# Fitting a minibinder to a Flavobacterium NTF2 family protein

The surface this binder covers is a largely hydrophobic stretch of helices and a connecting loop, rich in tryptophan and leucine and bordered by basic side chains. It belongs to a nuclear transport factor 2 family protein from Flavobacterium sp. The binder is a 65-residue miniprotein with three helices. Every structure and binding outcome here is a computed prediction, with no affinity measurement to support it.

Target sequence: MTPSAIEIVKQFYTAFQNGNSQAMKACYNEQALFSDPVFGLLNYTEVSAMWEMLLKRSKGNLSITFDDIIQNNDIVCVTWIAEYSFGKENRRVKNIIRAKIKCKDGKIIEHHDSFDLWKWNRMALGWKGVLLGWTPFMKRKIKAQALQSLNTYLNRT

Starting binder: DEELSEKAIDLFMEVFKVMLKQDGSENFDYEYNRVKSMARGYLSSGRMTLEQIEDILEDMLEWVQ

Predicted starting complex, target first:
Amino acid sequence: MTPSAIEIVKQFYTAFQNGNSQAMKACYNEQALFSDPVFGLLNYTEVSAMWEMLLKRSKGNLSITFDDIIQNNDIVCVTWIAEYSFGKENRRVKNIIRAKIKCKDGKIIEHHDSFDLWKWNRMALGWKGVLLGWTPFMKRKIKAQALQSLNTYLNRT
Amino acid sequence: DEELSEKAIDLFMEVFKVMLKQDGSENFDYEYNRVKSMARGYLSSGRMTLEQIEDILEDMLEWVQ
Repeated sequence: MTPSAIEIVKQFYTAFQNGNSQAMKACYNEQALFSDPVFGLLNYTEVSAMWEMLLKRSKGNLSITFDDIIQNNDIVCVTWIAEYSFGKENRRVKNIIRAKIKCKDGKIIEHHDSFDLWKWNRMALGWKGVLLGWTPFMKRKIKAQALQSLNTYLNRT
Repeated sequence: DEELSEKAIDLFMEVFKVMLKQDGSENFDYEYNRVKSMARGYLSSGRMTLEQIEDILEDMLEWVQ
């Protein structure tokens, strides 16, 4: 029996809450595409590694909550909140993310996260985020840094 | 002191200008002028201190190293 799109999305965020990156990975179709404001566009291998990397680096200092799972046609919308400490200065971040997820054959095939990147920068980077976080310059730097971290993680042995 | 604040802004903006040129920004004037205007506004209102903008400058210098 193929689970519904809502059931798969609930399984994904429940796995996220439990820090279970393998269960999160199991929710994706191998052809899945993911996007968010920081990493940009990621394929199945990349997004699976991204969640694993984030969970490992959080060392239990990541709180996930989610609500408002609503399906409209073939798109499931959910609002989720990530709370954590960021960077060497341990700045507290509370990021509110809206996810739009499309499923195929009981698996996630499209996953688009959106959130206010400048607000994230202000929380994560302080005054540097306030002054520079809106600029296309800073967006490119943050994305390059995030992708470099992910590529390093992918090449570990 | 308003003159001291303008000197701090000028120093900060000289470093940011270098970084924008190295990045090859397509809209240099927009990013440069808006950041300058924001820094001036926050310093003049007292919301940001001279120490805070100096700290950002030091971080930017270490960032490129």

Substitutions are always in the binder. Each variant is built on and compared with the current lead, initially the starting design.

## Helices 1 and 2 and the target's loop

What happens with F12L, F16L, D23W and M48V together? The modelled interface deteriorates. The phenylalanines lay against target L131, L132 and F137, whereas the smaller leucines only graze L131 and L132. Binder W23 reaches target K141 and forms a backbone hydrogen bond with R140, but the aspartate's salt bridge to R140 is gone. V48 still meets target W127. Lost aromatic bulk and charge pairing may both matter.

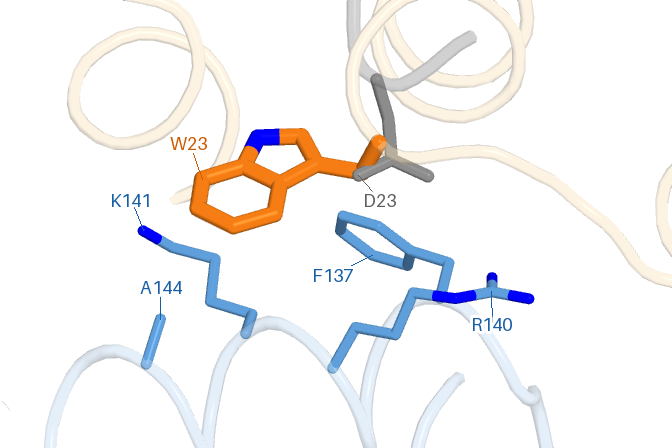
D23W beside target F137, R140 and K141, with the old side chain gray, the new one orange and target residues blue. Here and below, any dashes link polar atoms that lie close in one sampled model; the text counts only contacts that most of the models share.

How does helix 2 take E31S and A39R? Predicted binding falls sharply, leaving no reliable placement. Binder E31 rested on target P136 and hydrogen-bonded to the F137 backbone, while A39 faced L131. Serine may be too short for that bond, and arginine too large and charged for a hydrophobic neighbor.

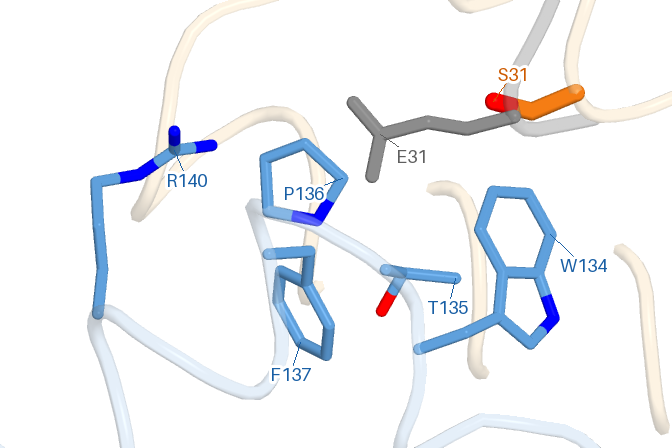
E31S laid onto the earlier pose, near target P136 and F137.

What about E31L, R34F, Y42L and Q52R? The modelled interface deteriorates severely, and docking becomes uncertain. A leucine side chain cannot make E31's hydrogen bond. The other substitutions alter residues lying on target W134 (binder R34) and W127 (binder Y42 and Q52), so the cause cannot be narrowed down.

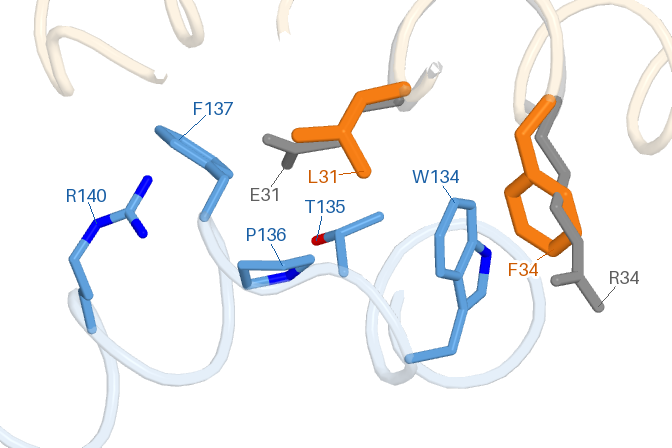
E31L and R34F laid onto the earlier pose, near target W134, P136 and F137.

Does the pair D23N and E31D make a difference? It is predicted to diminish binding. Binder N23 keeps touching target F137 but trades the R140 salt bridge for a backbone hydrogen bond. D31, one carbon shorter than glutamate, meets target W134 and loses both P136 and the bond to F137. Even similar side chains can miss the original partners.

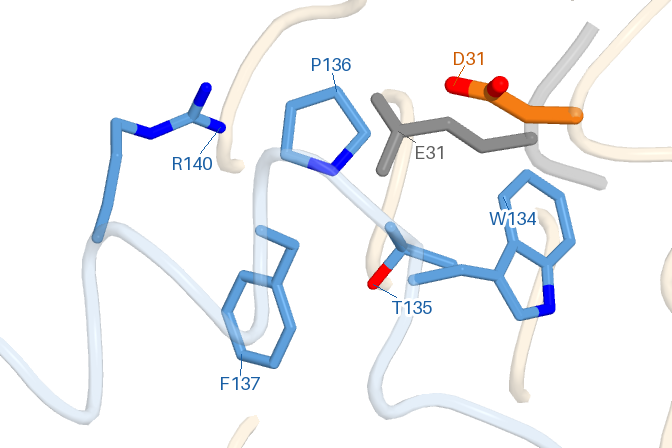
E31D with target W134, P136, F137 and R140.

## Helix 3 and its neighbors across the hydrophobic face

What does M60L do alone in helix 3? The modelled interface improves. Both side chains merely brush target L132, so the contacts do not explain the gain, though the less flexible leucine may settle better within the binder. This variant becomes the current lead.

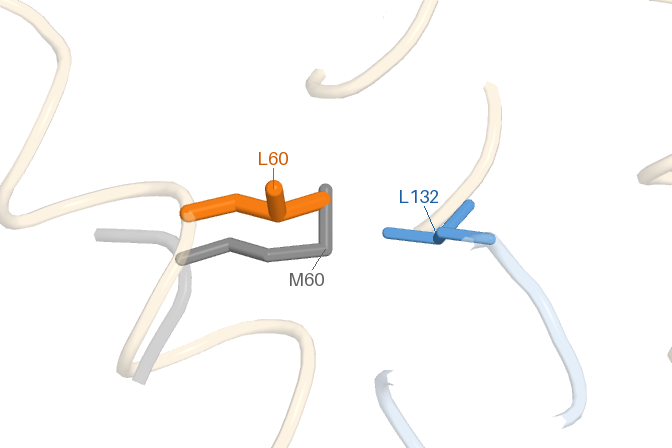
M60L beside target L132.

How do F16M, Y30F, A39Y and R47K fare? They are predicted to diminish binding greatly, and no dependable pose emerges. The original residues met target L132 and F137 (binder F16), W134 (Y30), L131 (A39) and W127 (R47). Tyrosine may crowd a space that fitted alanine, although losing the ring at 16 could also contribute.

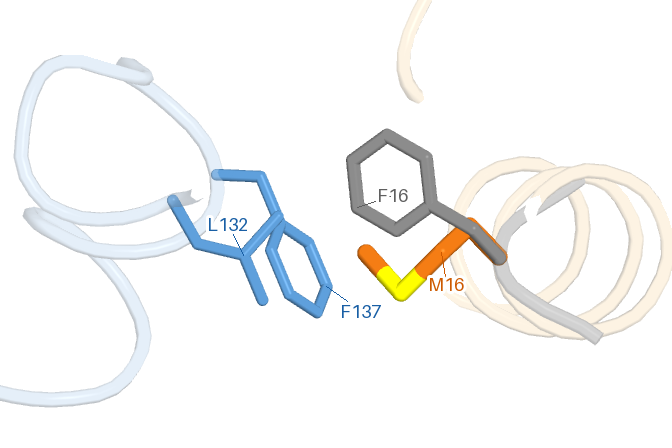
F16M laid onto the earlier pose, with target L132 and F137.

Where does Q52E lead by itself? Predicted binding stays about level, and the current lead remains. Like glutamine, glutamate lies against target W127 and hydrogen-bonds to it. Either can accept a bond from an indole NH, which may explain the tolerance.

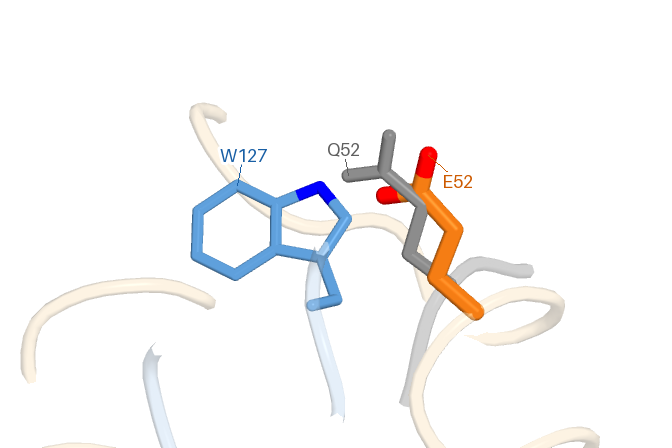
Q52E beside target W127.

And if Q52E comes with V35A, R47K and I56V? This combination is predicted to boost binding, and all four substitutions carry forward. Binder A35 withdraws from target L131 and L132 and only skims W134, K47 loosens its contact with W127, and E52 keeps its hydrogen bond. V56 retains target W127, K128 and L131 and adds L132.

Elsewhere, binder F12 gains target L132, and F16 shifts from F137 toward W134 and T135, while binder L20 and Y30 lose contact. Smaller side chains may let the helices seat differently, but no single substitution can claim the gain.

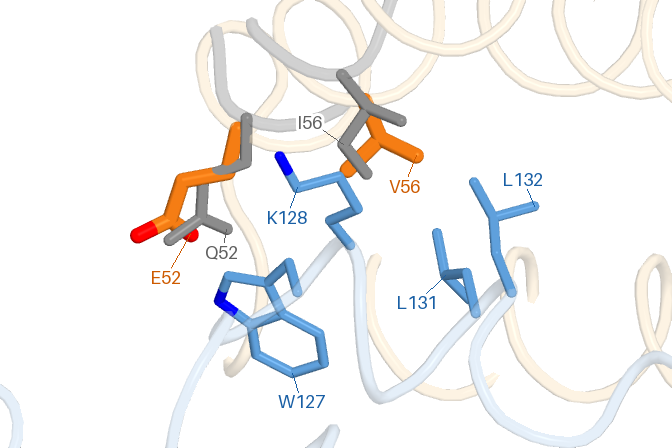
I56V and Q52E with target W127, K128, L131 and L132.

What follows from E31K, M38R, E52S and L60Q? The modelled interface deteriorates badly, with no trustworthy arrangement of the chains. Binder M38 nestled among target W118, V130, L131 and W134, and L60 met L132, so polar replacements plausibly suit neither site. The variant also reverses the charge at 31 and shortens the hydrogen-bond partner of target W127.

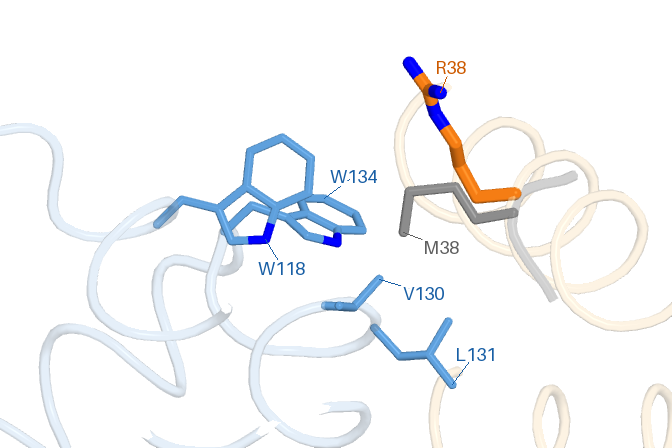
M38R laid onto the earlier pose, among target W118, V130, L131 and W134.

Do N33D and Y42F shift the balance? The prediction hardly moves, and neither is kept. Binder position 33 has no lasting target contact in either form. F42 covers target W127 and V130 as tyrosine did, suggesting that the ring matters more than its hydroxyl.

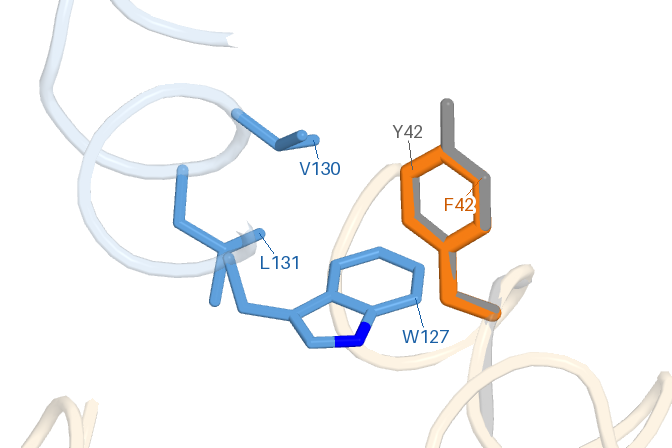
Y42F with target W127, V130 and L131.

What is the effect of V56A alone? It is predicted to diminish binding drastically, and the binder's position becomes unclear. Valine touched target W127, K128, L131 and L132. Since both isoleucine and valine support a modelled complex, alanine probably falls below the bulk needed to fill this spot.

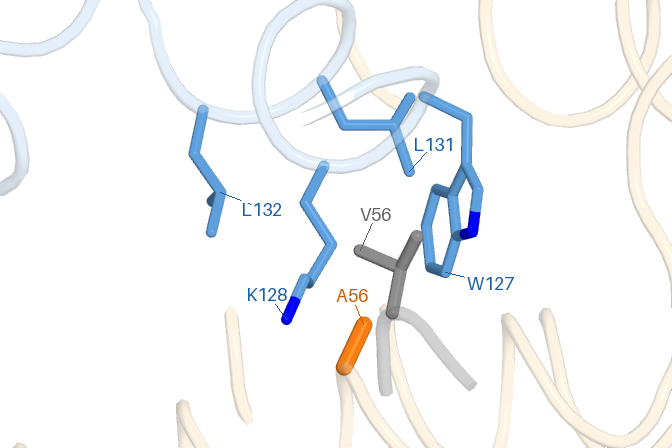
V56A with target W127, K128, L131 and L132.

How about K47Q with L60F? The modelled interface deteriorates steeply, leaving no credible pose. Binder K47 made only glancing contact with target W127, while L60 sat against L132. A rigid ring that fits poorly at 60 is the likelier cause, though it is not tested alone.

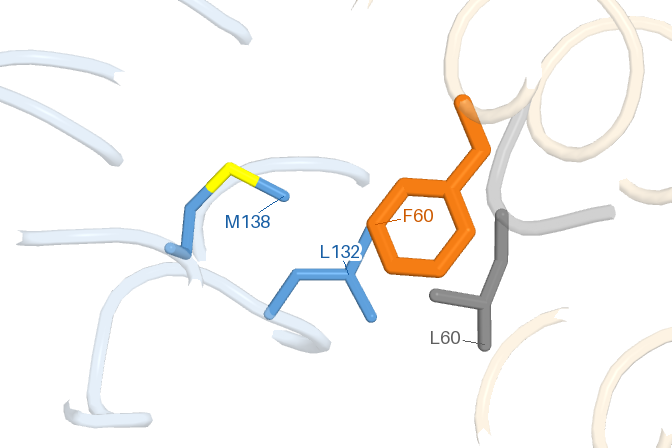
L60F near target L132 and M138.

## The F137 patch and the surrounding helices

What comes of M19L in helix 1 with L57A in helix 3? The modelled interface improves, and both join the current lead. Binder L19 keeps target F137 but drops methionine's contact with T135. Binder F16 returns to F137 from W134 and T135, L20 regains F137, and Y30 regains W134. Position 57 has no consistent target contact, so any effect there is probably indirect. Either substitution could drive the shift.

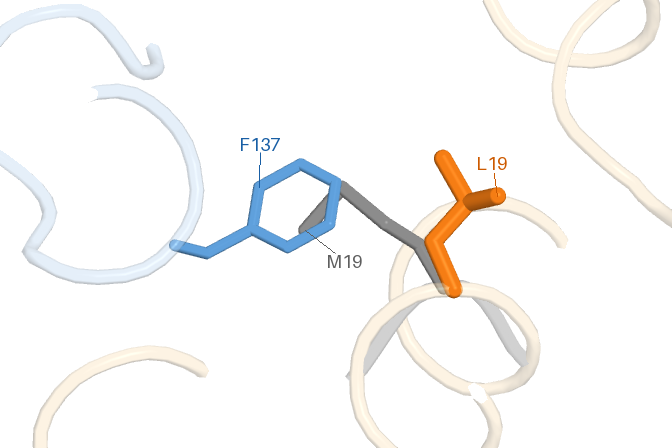
M19L beside target F137, with the old binder laid onto the new pose.

How does the design respond to L19N and E31F? Predicted binding drops a long way, and the complex cannot be modelled reliably. Asparagine is a polar substitute for a leucine that faced target F137. Phenylalanine cannot reproduce the hydrogen bond to the F137 backbone made by binder E31, which also lay along target W134, T135 and P136.

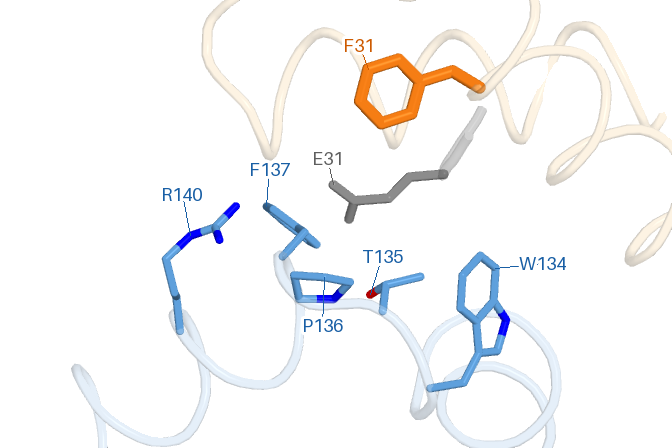
E31F laid onto the earlier pose, beside target W134, T135, P136 and F137.

What do F16L, E31V, M38L and L60W produce? The modelled interface deteriorates heavily, with no convincing placement. Valine removes the hydrogen-bonding group at 31, the leucines reshape contacts with target F137 and W134, and tryptophan may be too large beside target K128 and L132. Hydrophobic character alone seems insufficient without a matching shape.

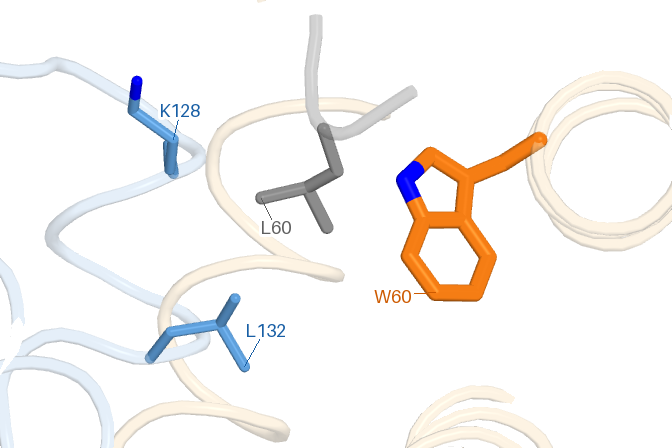
L60W laid onto the earlier pose, near target K128 and L132.

Where do F16Y, A35K, K47R and D59N take the design? They are predicted to diminish binding markedly, and the pose is left unresolved. Binder A35 sat just off target L131, L132 and W134, probably a poor environment for lysine. Y16 adds a hydroxyl where the ring met target L132 and F137, and N59 removes the charge that paired with target K128. R47 simply restores the starting residue.

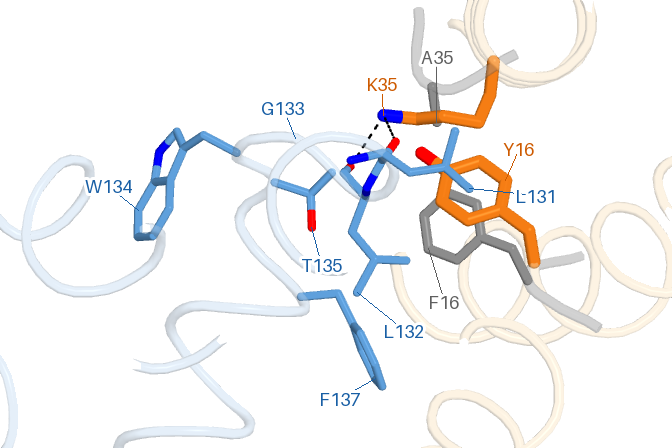
A35K and F16Y with target L131, L132, W134 and F137.

## The W127 side and the binder's periphery

What results from L19A, F28Y, K47E and L61E? The modelled interface deteriorates. Binder A19 still touches target F137, but F16 and L20 lose it, and E47 now rests on target W127. Positions 28 and 61 make no sustained target contact. Thinner coverage of F137 may contribute, as may effects within the binder's fold.

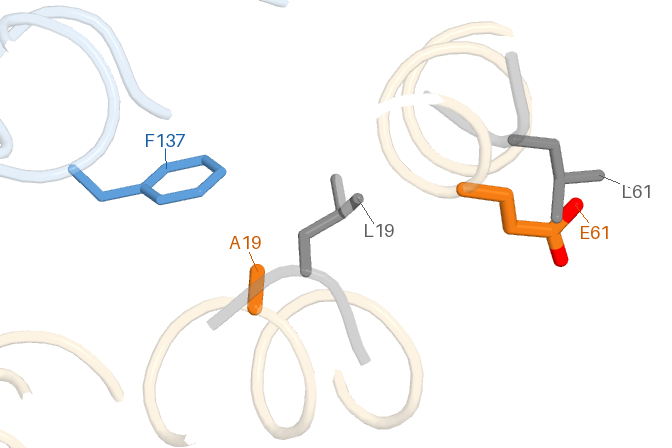
L19A and L61E, with target F137 drawn.

What does K47E do on its own? Predicted binding is essentially unchanged, and the substitution is not kept. Either side chain in this binder loop only grazes target W127. Charge seems to matter little here, which points to the other substitutions as the source of the previous loss.

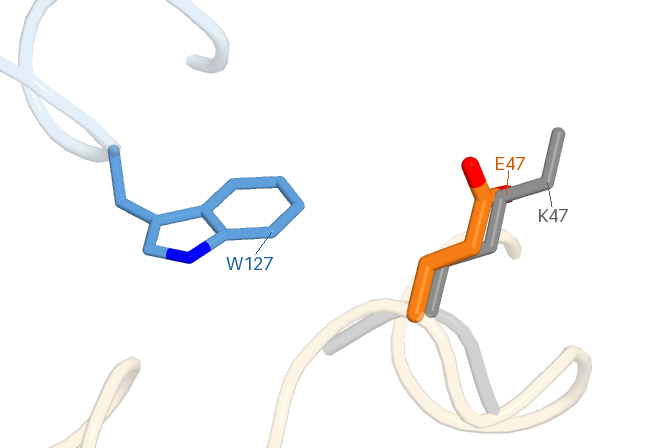
K47E beside target W127.

How do L19A, S25T, D29K and Y42G work together? They are predicted to diminish binding. Binder Y42 covered target W127, V130 and L131, whereas glycine scarcely reaches W127 and may also weaken the helix. A19 retains target F137, T25 loses a faint contact with R140, and position 29 remains without a steady partner. Binder E31 also loses its bond to the F137 backbone. The missing ring is a plausible cause, but it is not isolated.

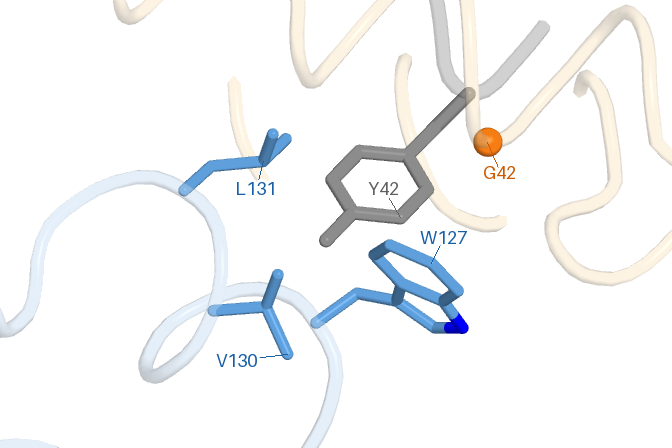
Y42G with target W127, V130 and L131.

## The whole interface

The best design overall carries M19L, V35A, R47K, Q52E, I56V, L57A and M60L. Its interface is modelled with confidence, and its predicted binding is far better than that of the start.

Final binder: DEELSEKAIDLFMEVFKVLLKQDGSENFDYEYNRAKSMARGYLSSGKMTLEEIEDVAEDLLEWVQ

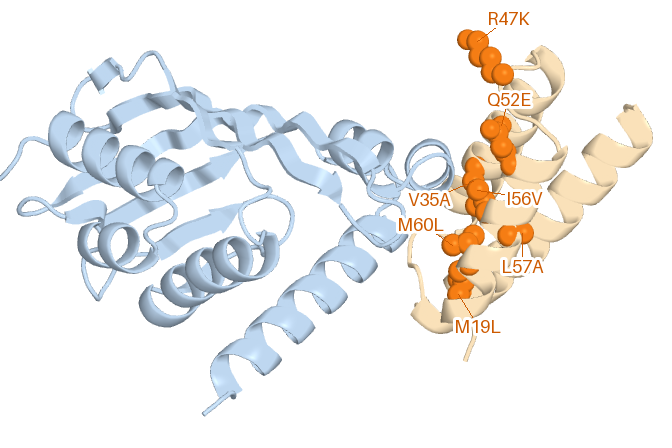
The final complex, with the target pale blue, the binder pale orange and side chains that differ from the start as orange spheres.

The predictions favor broad, well-fitted hydrophobic coverage. Binder F12 and F16 cover target L131 and L132, while F16, L19, L20 and W63 surround target F137. Binder Y30, R34 and M38 meet target W134, and an aromatic ring at 42 covers W127 and V130. Medium aliphatic residues suit helix 3, with valine at 56 and leucine at 60.

Polar partners complete the predicted fit: binder D23 pairs with target R140, D59 with K128, and glutamate or glutamine at 52 bonds to W127. Binder E31 reaches the F137 backbone, and every variant replacing it fares worse, though always alongside other substitutions.

The clearest thing to avoid is alanine at 56. With less certainty, the predictions also disfavor bulky or charged residues at 35 and 39, arginine at 38, aromatics at 60, and small or polar residues at 19.